The target was mycothiol acetyltransferase.

Target sequence: MSAEALPTVTVRPVRDVDAEALGRVHAKCWHETYDHLISTATLEAVSPKRLAELWTHWASQGEEYRMSAALVDGEIVGFVGSGPARDDNPPAERELYFIYLLDAWHGTGIGQRLFEAAVAAGERCYLWVAEDNPRAHRFYARNGFTLDGASQQEPFLGETIKEVRFVR

Starting nanobody, numbered sequentially along the chain: QLQLVESGGGLVQPGGSLRLSCEASGFLSSNDSMYWYRQAPGKQRELVAFIRPRDRIDYADSVKGRFTISRDNAKNTVYLQMNSLRPEDTAIYYCVTVKHHGSLSEIYWGKGTPVTVSS

All structures and effects on binding described here were computed, and none has been tested by experiment.

The first design, R52H, was predicted to bind worse than the starting nanobody, its parent. In the binder's CDR2, R52 had hydrogen-bonded to target Q61 and Y65 and formed a salt bridge with E64. Histidine kept the bond to Y65 but only rested against Q61 and lost the bridge, suggesting that a short, mostly neutral ring served this polar patch less well than a long, charged side chain.

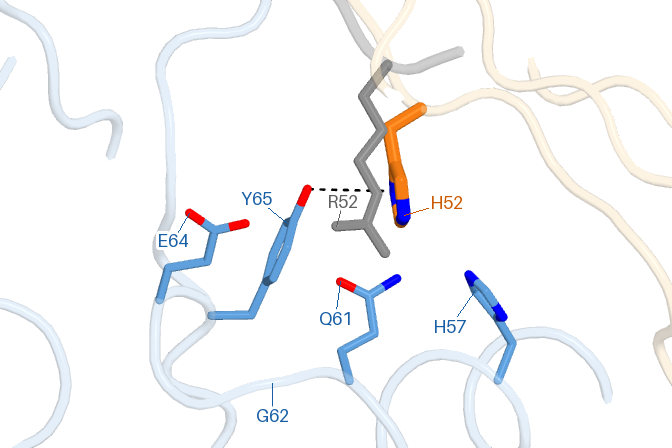
R52H is shown near target H57, Q61, E64 and Y65, with the old side chain gray, the new one orange and target residues blue. Dashes in these pictures mark polar contacts in a single prediction; only those that persist from model to model count as bonds in the text.

R54K also ranked lower than the parent. This CDR2 arginine had lain against target P90 and paired with E93, whereas lysine only grazed A85. Nearby, binder R52 lost its polar links to target E64 and Y65. Positive charge alone was apparently insufficient, and the reach and flat guanidinium group of arginine may have mattered.

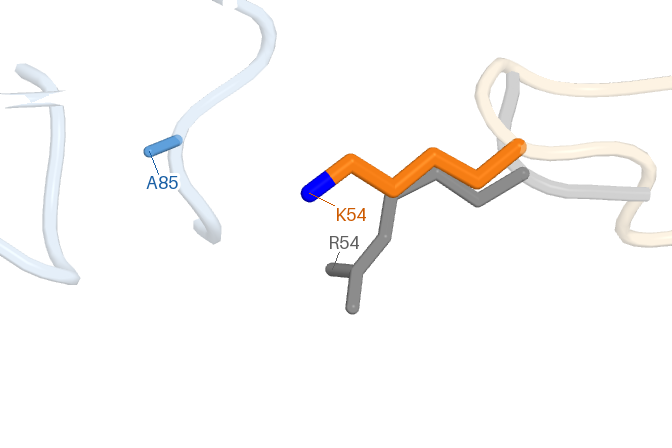
R54K is shown near target A85, with the old binder laid onto the new pose.

The calculation strongly disfavored H100F+G102S. In the parent's CDR3, H100 had contacted target W58 and hydrogen-bonded to R86, while the backbone of G102 bonded to target E163. The design could not be placed reliably on the target, so the contacts did not show which swap was responsible.

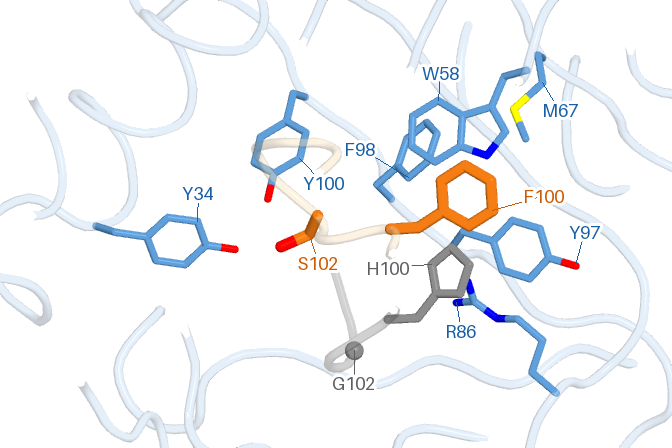
H100F+G102S is laid onto the parent's pose, near target Y34, W58, R86 and Y97.

H100Y ranked about level with the parent. Tyrosine gave up the hydrogen bond to target R86 but still lay against W58 and R86, and binder L104 gained contact with target I161. A larger ring was thus tolerated in this setting, although the swap was not retained.

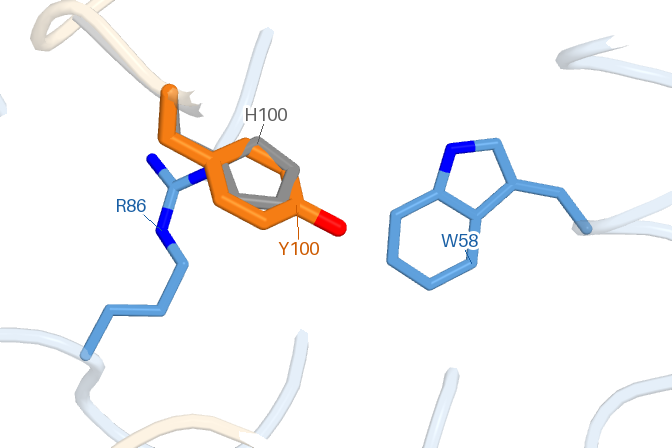
H100Y is shown beside target W58 and R86.

R54F+S105Y+I107Y was predicted to bind far worse. It removed the arginine that paired with target E93, enlarged a CDR3 serine near target W30, L54 and W58, and replaced the isoleucine seated on the target helix at E53, L54 and H57. Lost charge pairing and crowding by the new rings were both plausible causes, but the model gave no dependable binding geometry to distinguish them.

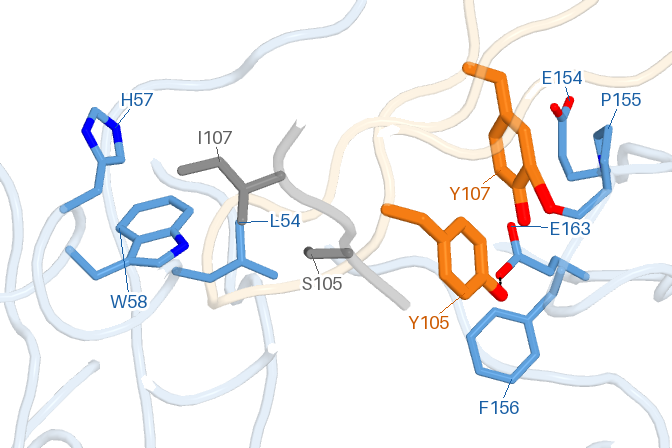
S105Y and I107Y are shown with target L54, H57, W58 and F156.

L28I+N31R+H100Y left the ranking essentially unchanged. In CDR1, position 28 made no lasting contact with either side chain, while R31 exchanged the asparagine's contact with target R86 for salt bridges to D87 and E154. Binder Y100 touched target R86 without a hydrogen bond, and binder I107 lost contact with target H57. The new charge pairs brought no net gain in this combination, and the starting nanobody remained the parent.

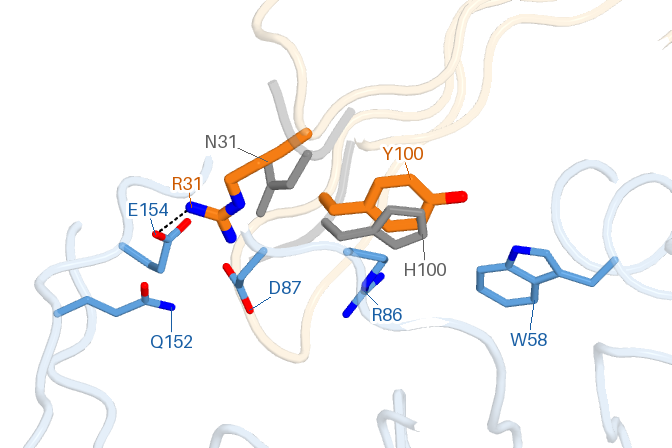
N31R and H100Y are shown with target W58, R86, D87 and E154.

R52K+H100N ranked higher and became the parent. Lysine preserved the hydrogen bonds to target Q61 and Y65, though the E64 salt bridge was absent in this model. Asparagine kept the bond to target R86 while giving up contact with W58. Elsewhere, binder Y108 came against target R50, and framework Y37 lost its bond to target H57. These changes did not clearly explain the gain, and neither swap could be credited alone.

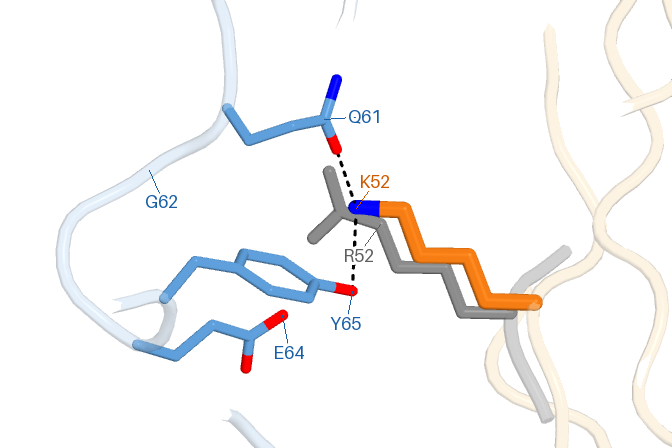
R52K is shown beside target Q61, E64 and Y65.

R56Y was disfavored relative to this new parent. The CDR2 arginine had formed a salt bridge with target E64, hydrogen-bonded to Y65 and leaned on P84. Tyrosine offered only a hydrogen bond to E64, probably a poor substitute for a flexible cation beside an acidic residue.

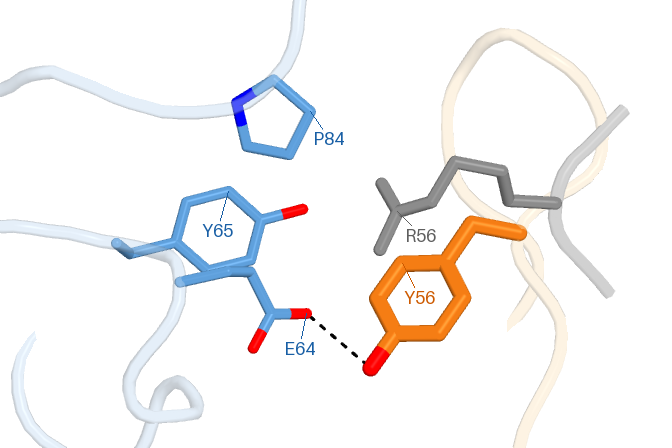
R56Y is shown with target E64, Y65 and P84.

Y35N+L104V+S105D ranked far lower. Shortening binder Y35 removed its hydrogen bond and most of its contact with target H57. In CDR3, valine still reached target F156 but not W30 or Y34, which leucine had also covered. D105 gained a salt bridge to target R86 and contact with L54 and W58, while binder K52 lost its hydrogen bonds. The losses against the target's ring side chains may have outweighed the new charge pair, but the swaps were not tested separately.

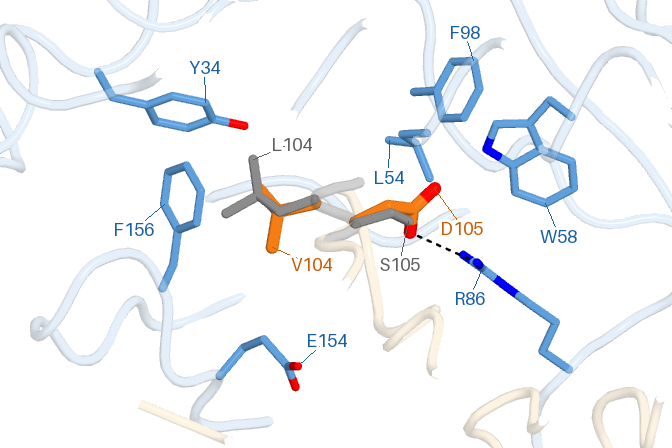
L104V and S105D are shown among target Y34, L54, W58, R86 and F156.

N31R alone was predicted to bind better and was carried forward. In the parent, this CDR1 asparagine had hydrogen-bonded to target D87. Arginine lay along target R86 and D87 and formed salt bridges with D87 and E95, which apparently more than offset the nearby positive charge of R86. In the earlier combination it had paired with target E154 instead of E95, so its value may have depended on the surrounding residues.

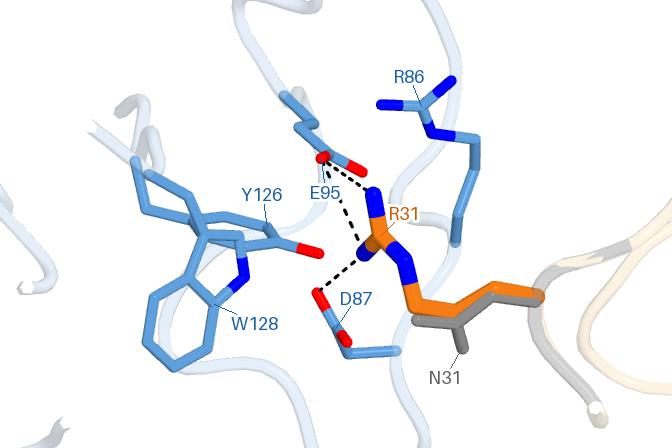
N31R is shown with target R86, D87, E95 and W128.

L104E+E106Q was neither favored nor disfavored, and the parent was kept. Binder E104 stayed against target W30 and F156 and hydrogen-bonded to the target's H26, W30 and Y100, showing that this aromatic site also offered polar partners. Binder Q106 lost contact with target F156 and only brushed L157. Gains at one position may have canceled losses at the other.

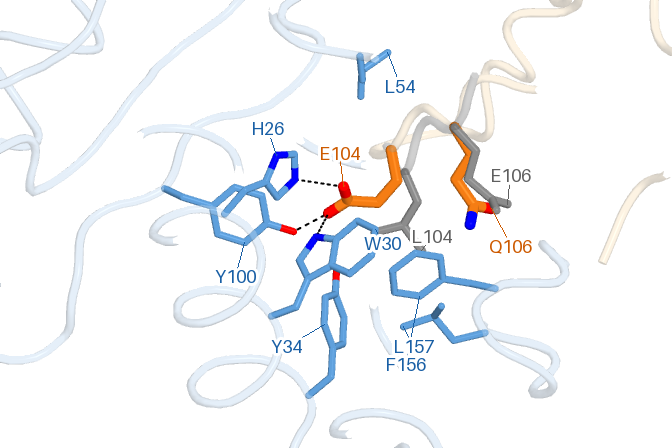
L104E+E106Q is shown among target H26, W30, Y100, F156 and L157.

The calculation favored M34S+H101S+E106L, which became the parent. Position 34 had no persistent target contact before or after. S101 kept the histidine's hydrogen bond to the backbone of target P155 and its contact with F156, but not with E154. Where binder E106 had touched only target F156 and L157, leucine also reached W30, V46 and R50. Better filling of this largely hydrophobic patch was a plausible source of the gain, although no design isolated it.

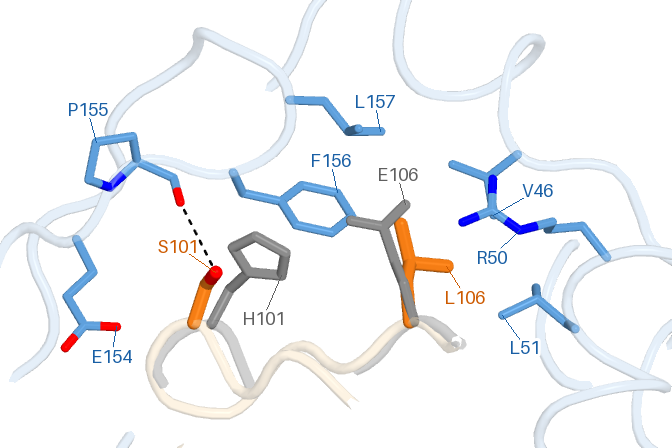
H101S and E106L are shown with target V46, R50, P155, F156 and L157.

V98K ranked lower than that parent. At the base of CDR3, valine had rested on target H57, and lysine added a hydrogen bond to it and contact with L54 and W58. However, binder Y35 lost its own bond to H57, and binder S103 lost its bonds to target E163. The long, charged side chain seemed to make its contacts at the expense of existing ones.

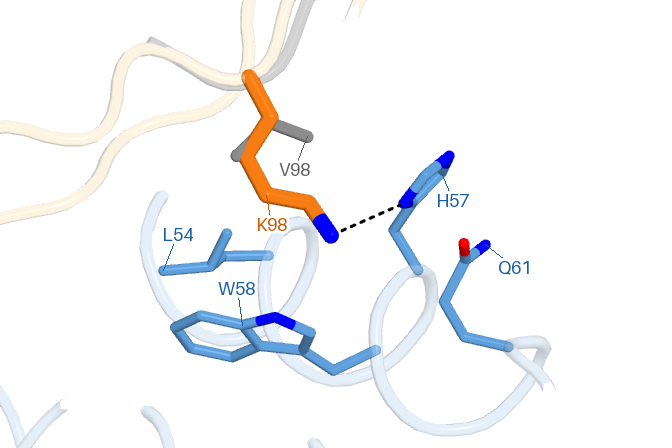
V98K is shown beside target L54, H57, W58 and Q61.

With I107Q, the nanobody was predicted to bind worse. This CDR3 isoleucine had covered target E53, L54 and H57 while its backbone hydrogen-bonded to R50. Glutamine retained only the L54 contact, suggesting that a branched, nonpolar side chain better suited this helix face and helped position the backbone.

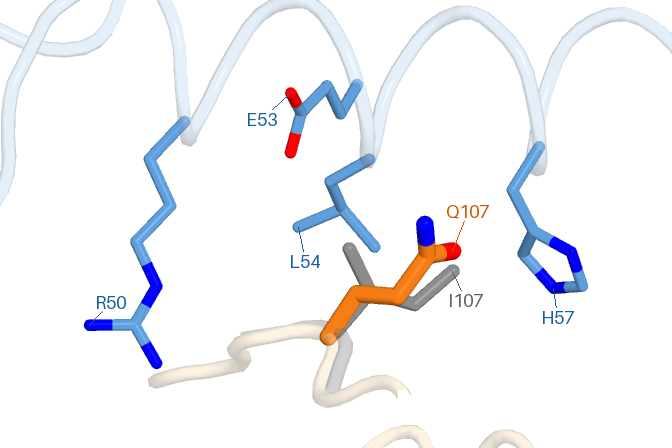
I107Q is shown against target R50, E53, L54 and H57.

The reversion R31N was disfavored. Asparagine only skimmed target R86 and D87, the salt bridges to D87 and E95 disappeared, and neighboring binder S30 lost its hydrogen bond to target D88. This supported the inference that arginine's length and charge held CDR1 against the acidic patch.

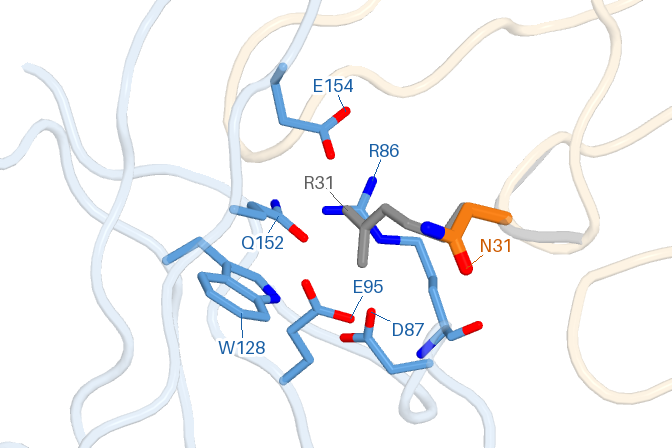
R31N is shown with target R86, D87 and E95.

N100Y ranked below the parent. Tyrosine still touched target R86 but no longer hydrogen-bonded to it, and the bond from binder S30 to target D88 was again lost. Because H100Y had shed the R86 bond without penalty in the starting nanobody, that loss was an incomplete explanation. A compact residue may have mattered more once binder R31 also lay against R86.

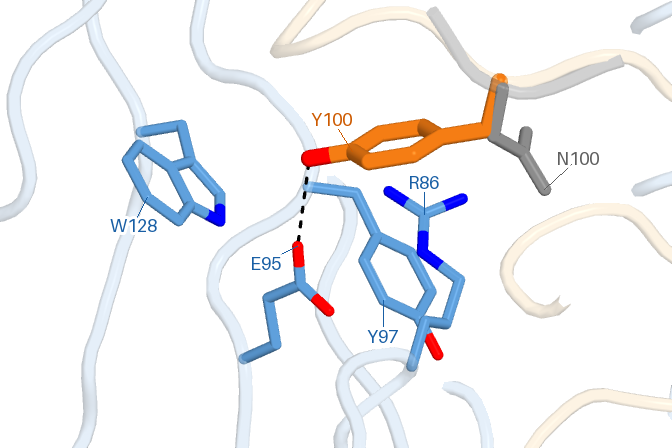
N100Y is shown near target R86, E95, Y97 and W128.

S105L+L106D was predicted to bind far worse. L105 reached target F98, and D106 formed a salt bridge with target R50 and still touched V46, but the former leucine's contacts with W30, F156 and L157 were gone. A carboxylate probably suited this hydrophobic patch poorly, consistent with the earlier gain when E106 was replaced, though added bulk at position 105 could also have contributed.

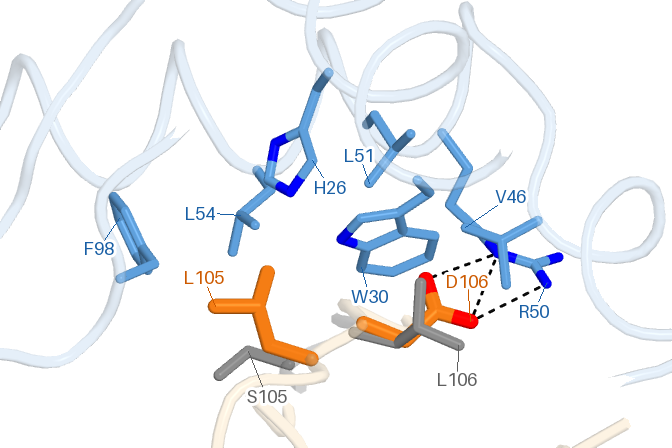
S105L+L106D is shown among target W30, V46, R50, L54 and F98.

The best design overall carried N31R+M34S+R52K+H100N+H101S+E106L. It ranked far higher than the starting nanobody, and its interface was modeled with confidence.

Final sequence: QLQLVESGGGLVQPGGSLRLSCEASGFLSSRDSSYWYRQAPGKQRELVAFIKPRDRIDYADSVKGRFTISRDNAKNTVYLQMNSLRPEDTAIYYCVTVKNSGSLSLIYWGKGTPVTVSS

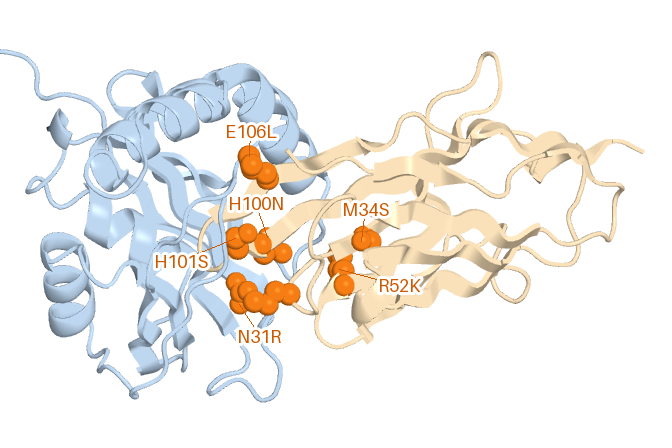
The final complex is shown with the target pale blue, the binder pale orange and the side chains that differ from the start as orange spheres.

Taken together, the predictions favored long, positively charged side chains in CDR1 and CDR2 facing the target's acidic residues: R31 at D87 and E95, R54 at E93, R56 at E64, and lysine or arginine at position 52 beside Q61, E64 and Y65. In CDR3 they favored nonpolar residues, with L106 against target W30, V46, F156 and L157, and V98 and I107 on the helix bearing target H57, which binder Y35 also engaged. Leucine at position 104 fitted the target's aromatic cluster, although glutamate was tolerated there alongside E106Q. Small polar residues at binder positions 100 and 101 supplied hydrogen bonds to target R86 and the P155 backbone.

The predictions disfavored replacing the basic residues at binder positions 31, 52 and 56 with neutral ones, using lysine at 54 or 98, and making 107 polar. The largest predicted losses came from combined swaps that added aromatic bulk to CDR3, shortened Y35 and L104 while adding aspartate at 105, or paired leucine at 105 with aspartate at 106. A new salt bridge was not enough to rescue designs that gave up packing against the target's aromatic residues.